Biochemist: Our target is an IclR family transcriptional regulator from Listeria, possibly just one domain of it, and the binder is an 88-residue minibinder.

The target sequence: MKHIHESIQTIAIEYAEKNKMEYYSLEFISAKPSTFIEGFWDVGFAIKDSEGNELDGPQLLAIDENTSEIKSIEDLIKEKLGD

The starting binder: MGKFERFLEKFKKLVEKVGASRRMRKFVEFLEKYKDKVDSKEEVIEEVIDLALAQFVFLMANNPDVKETEEELKEMALDVKEEVKKEN

The predicted pose of the binder on its target:
């Protein structure tokens, strides 16, 4: 449990660094086992501008603990619908 | 009215009760866009409901304007899920 949590947190932080834009960034908030989605972790990011102001509501991404794939809830829903 | 559409009507009321953020409103619009497709695929409806409720709890628990605690939000989400099940 502890080592998988550290792995998930590392994946999340690296994702945020890779997706940083000139005027828009993701800031890691938390990583927790998902209450509703078995085998997934709920990973949260604040969305900030270059001055540190919150731009939009926070972003949830789900990380599959077995594959380490990162997907939004919207992406997971589309996959269930057979895209 | 299909099962997911019944859920979505209750979900929208739940979102209004707690206080919709811009991000949550966009997510509700997404669910509205796909509601008929979700209802057409009976085997995934419960999974999509679970995904929607996960998004709700996360967004609301991390919204500084929301008064409810994360545990209260989880209970409210599970109550909606149970209501939909009772209506079959």
């Amino acid at each position: 449990m502890k080592h998988i949590h550290e792995s998930i947190q590392t994946i999340a932080i690296e994702y945020a660094e890779k997706n940083k834009m000139e005027y828009y960034s993701l800031e890691f908030i938390s990583a927790k086992p998902s209450t509703f989605i078995e085998g997934f972790w709920d990973v949260g990011f604040a969305i900030k501008d270059s001055e540190g102001n919150e731009l939009d509501g926070p972003q949830l991404l789900a990380i599959d603990e077995n594959t380490s794939e990162i997907k939004s809830i919207e992406d997971l829903i589309k996959e269930k619908l057979g895209d | 009215m299909g099962k997911f559409e019944r859920f979505l009507e209750k979900f929208k009321k739940l979102v209004e009760k707690v206080g919709a953020s811009r991000r949550m409103r966009k997510f509700v619009e997404f669910l509205e866009k796909y509601k008929d497709k979700v209802d057409s695929k009976e085997e995934v409806i419960e999974e999509v409901i679970d995904l929607a409720l996960a998004q709700f709890v996360f967004l609301m628990a991390n919204n500084p304007d929301v008064k409810e605690t994360e545990e209260e939000l989880k209970e409210m989400a599970l109550d909606v899920k149970e209501e939909v099940k009772k209506e079959n």

What does the site look like?

Structural biologist: A target helix presents Ile73, Ile77 and Leu81 among the charged Glu74, Lys78 and Lys80. Nearby lie its loop residues Phe36, Ile37 and Pro58, and strand residues Gly44, Gln59 and Leu60. The binder covers this surface mainly with its second and third helices. All structures and binding effects here are computed, not measured.

Biochemist: Take the binder mutant p.Asn62Phe/p.Glu70Gln. Asn62 grazes the target's Ile29 and Pro58, while Glu70 forms a salt bridge with its Lys32.

Structural biologist: Predicted binding is about the same, so the starting design remains the current lead. Phe62 rests against Ile29 and Pro58, but Gln70 hardly reaches Lys32. The effects may cancel, or both may be small.

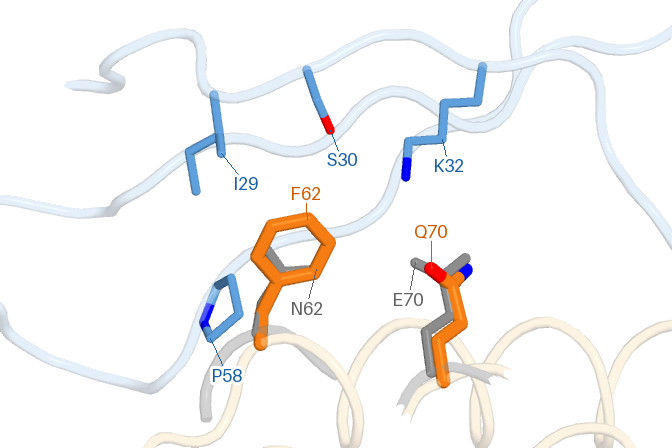
Substitutions p.Asn62Phe/p.Glu70Gln near target Ile29, Lys32 and Pro58, with old side chains gray, new ones orange and target residues blue. In every panel, a dashed line is a polar contact in that particular model; some don't hold up in repeat predictions, and the text doesn't count them.

Biochemist: What about p.Leu59Asn? That third-helix leucine lies against the target's Pro58.

Structural biologist: The modelled interaction holds steady, and Leu59 stays. Asn59 hydrogen-bonds to the Pro58 backbone, and binder Arg23 gains polar contacts with the same loop. These may simply compensate for the lost hydrophobic packing.

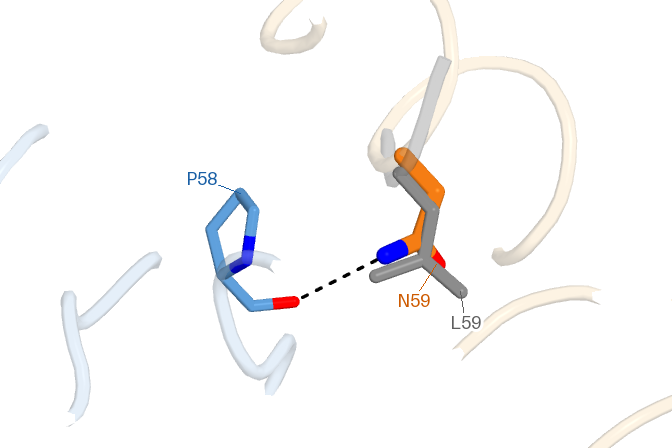
Substitution p.Leu59Asn beside target Pro58.

Biochemist: In the second helix, p.Arg22Ile replaces an arginine paired with the target's Asp56.

Structural biologist: There is no predicted gain or loss, and it is not kept. Ile22 has no steady target contact, while binder Asp50 and Ala77 now meet target Phe36. The salt bridge seems dispensable, as exposed ion pairs often are.

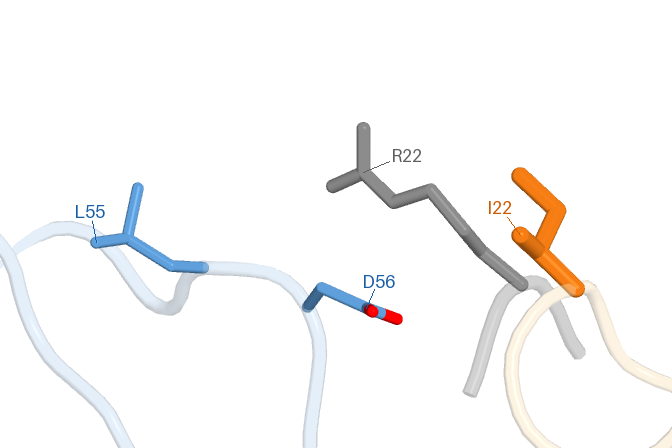
Substitution p.Arg22Ile near target Leu55 and Asp56.

Biochemist: Further along that helix, Tyr34 leans on the target's Lys78 and Leu81. How does p.Tyr34Lys fare?

Structural biologist: It is predicted to improve binding and becomes the current lead. Lys34 gives up Lys78, keeps Leu81 and forms a salt bridge with Asp83 at the target's C-terminus. Lysine probably suits this spot because its hydrocarbon stem can cover the leucine while its charged tip reaches the acid. Elsewhere, binder Asp50 and Ala77 meet target Phe36, and Leu59 leaves Pro58.

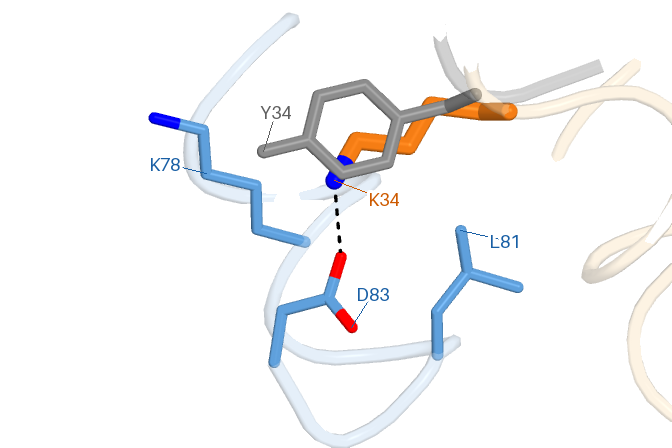
Substitution p.Tyr34Lys with target Lys78, Leu81 and Asp83.

Biochemist: Then p.Glu46Asp/p.Glu68Tyr, in the third helix and the following loop. Neither glutamate steadily touches the target.

Structural biologist: Predicted binding barely moves, and the lead stands. The replacements make no steady contact either, which likely explains the indifference.

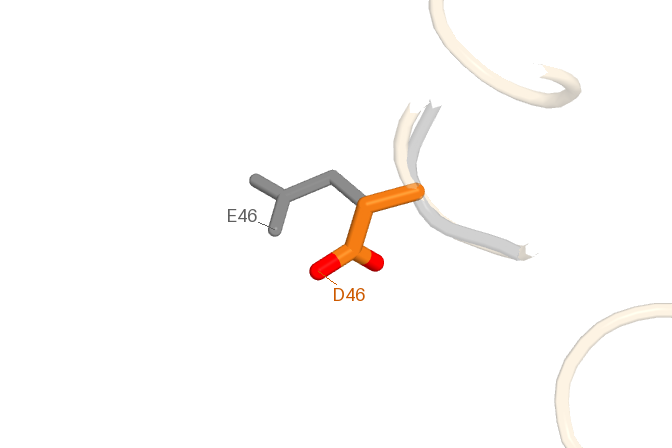
Substitution p.Glu46Asp, with no target residue close enough to draw.

Biochemist: And p.Lys37Ala/p.Lys41Ala? Both lysines lie against target Leu81. Lys37 also pairs with Asp83, and Lys41 hydrogen-bonds to the Leu81 backbone.

Structural biologist: The modelled interaction is about as strong as before, and the lysines stay. Ala37 still rests on Leu81, whereas Ala41 only brushes it. The lost polar contacts apparently add little, perhaps because Lys34 is still there to pair with Asp83.

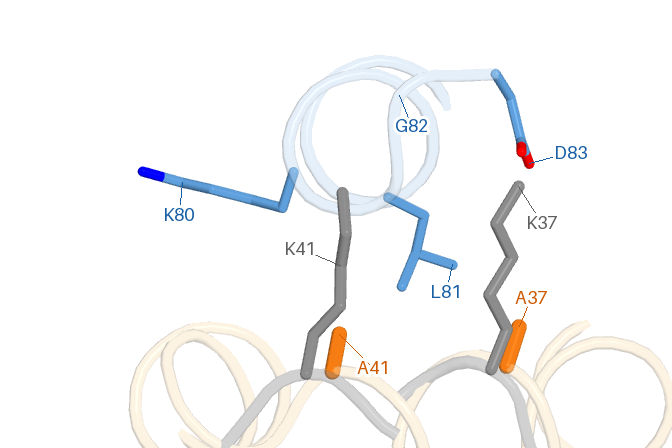
Substitutions p.Lys37Ala/p.Lys41Ala near target Lys80, Leu81 and Asp83.

Biochemist: With p.Glu47Asp we shorten a third-helix acid that lies along the target's Lys80 and pairs with its charge.

Structural biologist: Binding is predicted to be essentially unchanged, so Glu47 remains. Asp47 preserves the packing and the salt bridge, presumably because the flexible lysine can reach either acid.

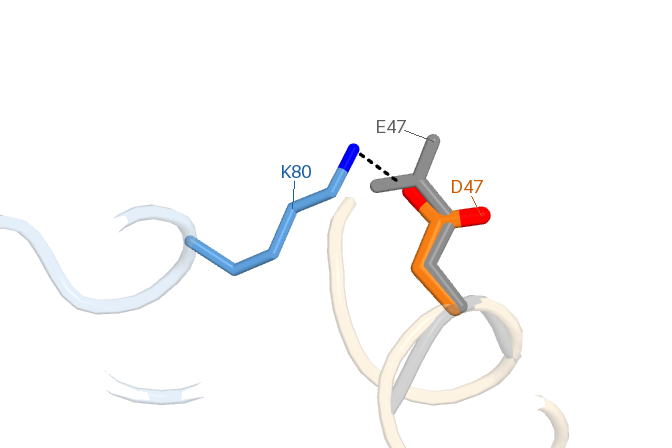
Substitution p.Glu47Asp beside target Lys80.

Biochemist: Leu53, in the same helix, sits against the target's Phe36. What does p.Leu53Arg do?

Structural biologist: It brings a predicted loss and is dropped. Arg53 still touches Phe36, but binder Val57 loses that ring, Ala54 loses target Ile37, and Lys41 stops packing against Leu81. A long, charged side chain probably unsettles the hydrophobic cluster around this loop.

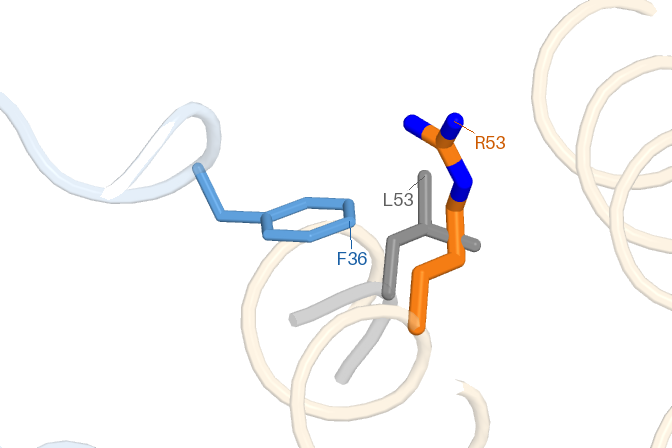
Substitution p.Leu53Arg against target Phe36.

Biochemist: How about p.Leu31Ser? This second-helix leucine only skims target Ile77.

Structural biologist: The prediction is about level with the current lead, which stays. Serine makes no steady target contact, and binder Arg23 picks up a salt bridge with Asp56. The leucine's marginal contact seems to matter little.

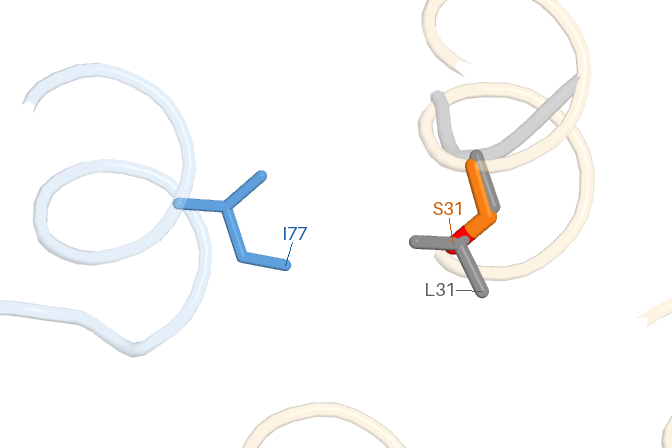
Substitution p.Leu31Ser near target Ile77.

Biochemist: Now p.Arg22Tyr/p.Arg23Thr. In the current lead, Arg22 has only a faint contact with target Asp56, and Arg23 hydrogen-bonds to target Gln59.

Structural biologist: The modelled interaction gets weaker, so both arginines stay. Tyr22 lies against Asp56, and Thr23 hydrogen-bonds to it instead of Gln59. Removing both positive charges near an acid may be the cost. Isoleucine at 22 is tolerated, which casts suspicion on position 23, but this pair cannot settle that.

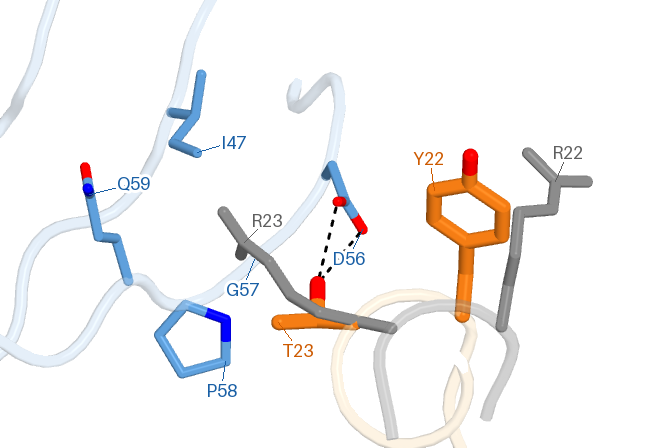
Substitutions p.Arg22Tyr/p.Arg23Thr near target Asp56, Gly57, Pro58 and Gln59.

Biochemist: Consider p.Phe27Trp/p.Asp50Asn. Phe27, in the second helix, covers the target's Ile73, Glu74 and Ile77. Asp50, in the third, rests against its Phe36.

Structural biologist: This mutant gives a predicted gain and becomes the current lead, retaining Lys34. Trp27 covers the same residues, perhaps more fully with its larger ring. Asn50 stays against Phe36 and adds a hydrogen bond to its backbone. A neutral amide can donate such a bond and may sit more comfortably than a charge beside an aromatic ring. Since they arrive together, neither substitution can take sole credit.

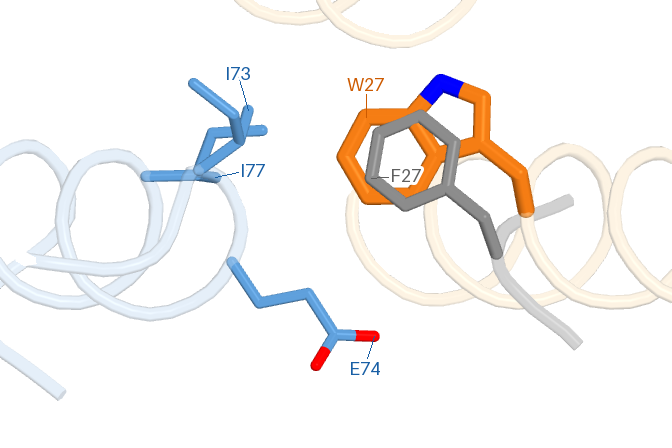
Substitution p.Phe27Trp with target Ile73, Glu74 and Ile77.

Biochemist: Leu51, in the middle of the third helix, nestles among target Ile37, Ile73, Leu76 and Ile77. What happens with p.Leu51Tyr?

Structural biologist: The predicted loss is large, and Leu51 stays. Tyr51 keeps Ile73 and Ile77 but abandons Ile37 and Leu76, reaching Leu60 and hydrogen-bonding to Glu74 instead. The ring is probably too bulky for the leucine's hydrophobic pocket, and the new bond does not make up for that.

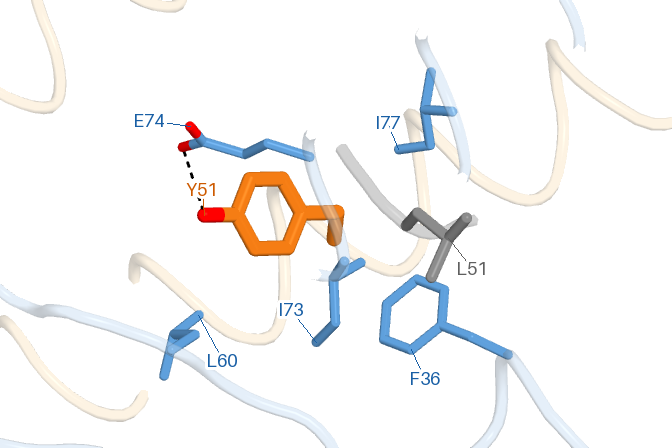
Substitution p.Leu51Tyr, with the old binder laid onto the new pose, among target Phe36, Leu60, Ile73, Glu74 and Ile77.

Biochemist: Binder Phe58, further along, lies across the target's Gly44, Pro58, Gln59 and Leu60. And p.Phe58Tyr?

Structural biologist: It is predicted to impair binding and is set aside. Tyr58 keeps those neighbours and adds a hydrogen bond to the Gln59 backbone, so the contacts alone do not explain the loss. Burying the hydroxyl may cost more than the bond repays.

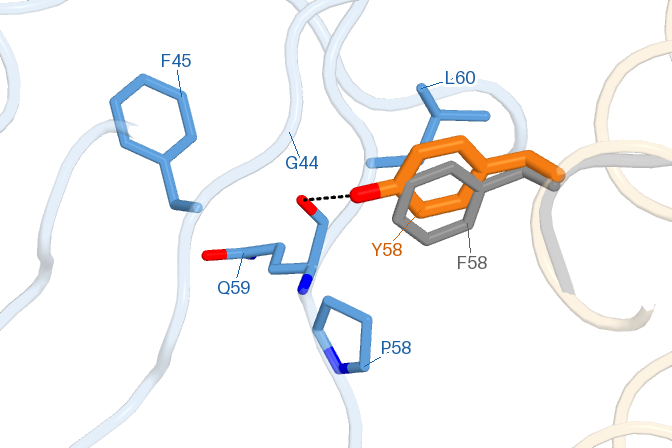
Substitution p.Phe58Tyr with target Gly44, Pro58, Gln59 and Leu60.

Biochemist: Next comes p.Phe30Tyr/p.Asn62Gln. Phe30 meets the target helix at Glu74, Ile77 and Lys78, and Asn62 now rests on target Pro58.

Structural biologist: Here the modelled interaction weakens, and neither is kept. Tyr30 holds Glu74 and Ile77 but loses Lys78, while Gln62 stays on Pro58. The hydroxyl may shift the ring, though the glutamine could also contribute.

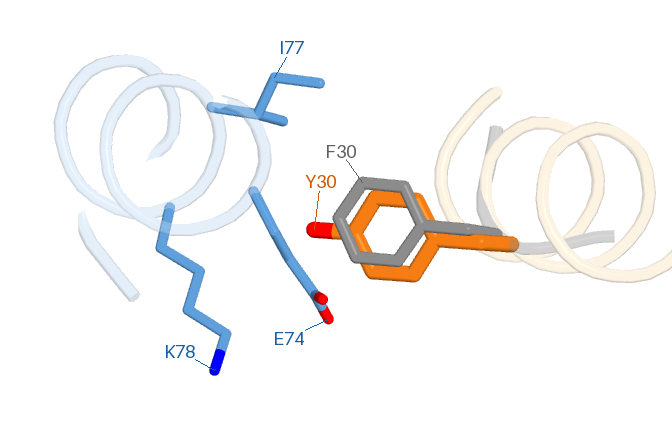
Substitution p.Phe30Tyr with target Glu74, Ile77 and Lys78.

Biochemist: What if p.Phe58Leu puts an aliphatic side chain where the ring spans target Gly44 and Pro58 through Leu60?

Structural biologist: That is a predicted loss, so Phe58 remains. Leu58 keeps Leu60 and touches target Asp42, but loses Gly44, Pro58 and Gln59. Taken with the tyrosine, this suggests the patch prefers a flat ring with no polar group.

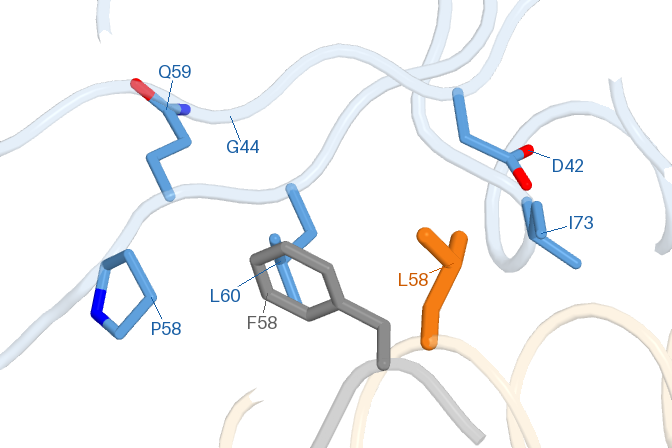
Substitution p.Phe58Leu near target Asp42, Gly44, Pro58, Gln59 and Leu60.

Biochemist: Val48, in the third helix, touches target Ile77. How does p.Val48Leu compare?

Structural biologist: The substitution is predicted to impair binding, and valine stays. Leu48 reaches both Ile77 and Lys80, while binder Arg23 gains contact with Asp56 and Lys37 bonds to the Leu81 backbone. Those additions do not account for a loss; the larger side chain might crowd a snug junction between helices.

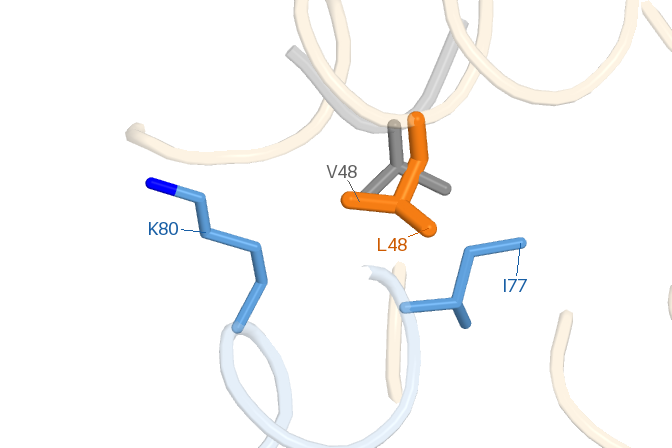
Substitution p.Val48Leu with target Ile77 and Lys80.

Biochemist: And p.Asn50Ile? The asparagine lies against target Phe36 and hydrogen-bonds to its backbone.

Structural biologist: The modelled interaction gets weaker, so Asn50 is retained. Ile50 touches Phe36 but cannot make the hydrogen bond, and binder Leu53 loses its contact with the ring. A compact polar residue seems to fit here better than a branched hydrophobic one.

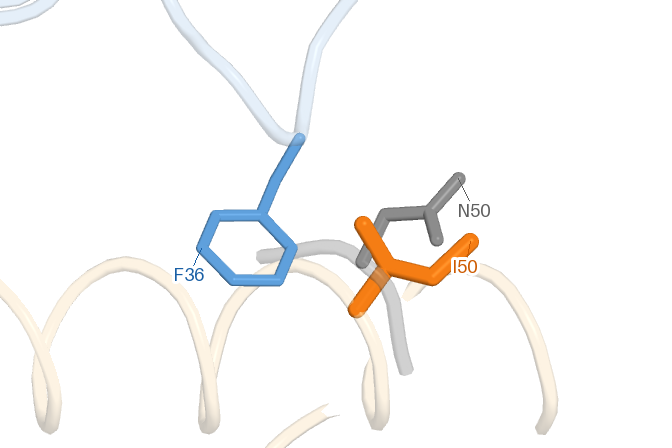
Substitution p.Asn50Ile against target Phe36.

Biochemist: Then p.Thr69Ala, in the loop before the fourth helix. The threonine has no steady target contact.

Structural biologist: It yields a predicted gain and becomes the current lead. Ala69 makes no steady contact either, and binder Lys41 stops packing against Leu81, so the contacts offer no explanation. An effect on the binder's own loop is possible.

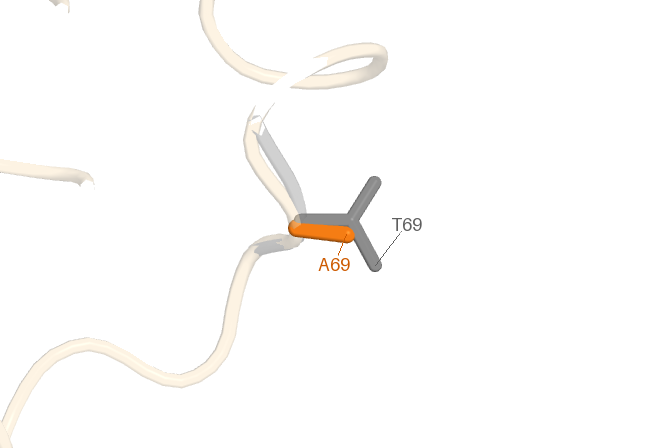
Substitution p.Thr69Ala, with no target residue close enough to draw.

Biochemist: Which design is best overall?

Structural biologist: The one carrying p.Phe27Trp/p.Tyr34Lys/p.Asp50Asn/p.Thr69Ala. It shows a large predicted gain over the start, and its interface is modelled with confidence.

Its sequence: MGKFERFLEKFKKLVEKVGASRRMRKWVEFLEKKKDKVDSKEEVIEEVINLALAQFVFLMANNPDVKEAEEELKEMALDVKEEVKKEN

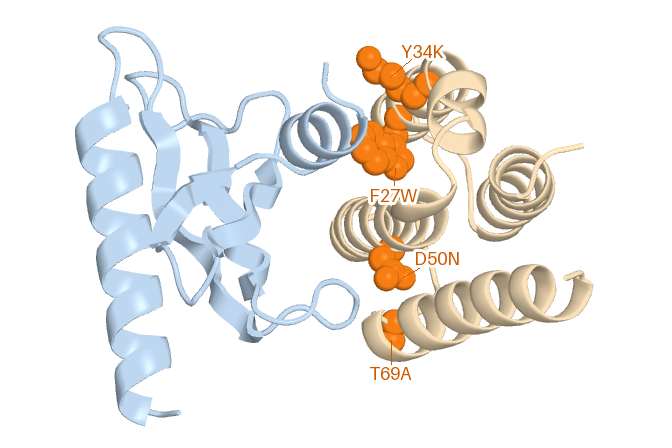
The whole final complex, with the target pale blue, the binder pale orange and side chains that differ from the start shown as orange spheres.

Biochemist: So what does this target want from a binder?

Structural biologist: The predictions favor a closely fitted hydrophobic centre. On the binder, that means Leu51 in the pocket of target Ile37, Ile73, Leu76 and Ile77, a small Val48 against Ile77, and Phe58 across Gly44 and Pro58 through Leu60. Binder Trp27 and Phe30 cover the target helix, while Leu53, Ala54 and Val57 gather around target Phe36.

At the edges, they favor binder Lys34 reaching target Leu81 and Asp83, and Asn50 beside Phe36, although the asparagine's backbone hydrogen bond is absent from the final model. Trp27 and Asn50 are supported as a pair, and Ala69 is favored for unclear reasons. Several peripheral salt bridges appear optional.

They disfavor extra bulk at binder positions 48 and especially 51, arginine at 53, isoleucine at 50, and tyrosine or leucine at 58. The paired substitutions at 22 and 23, and at 30 and 62, also bring predicted losses. In the centre, fit appears to matter more than an added hydrogen bond.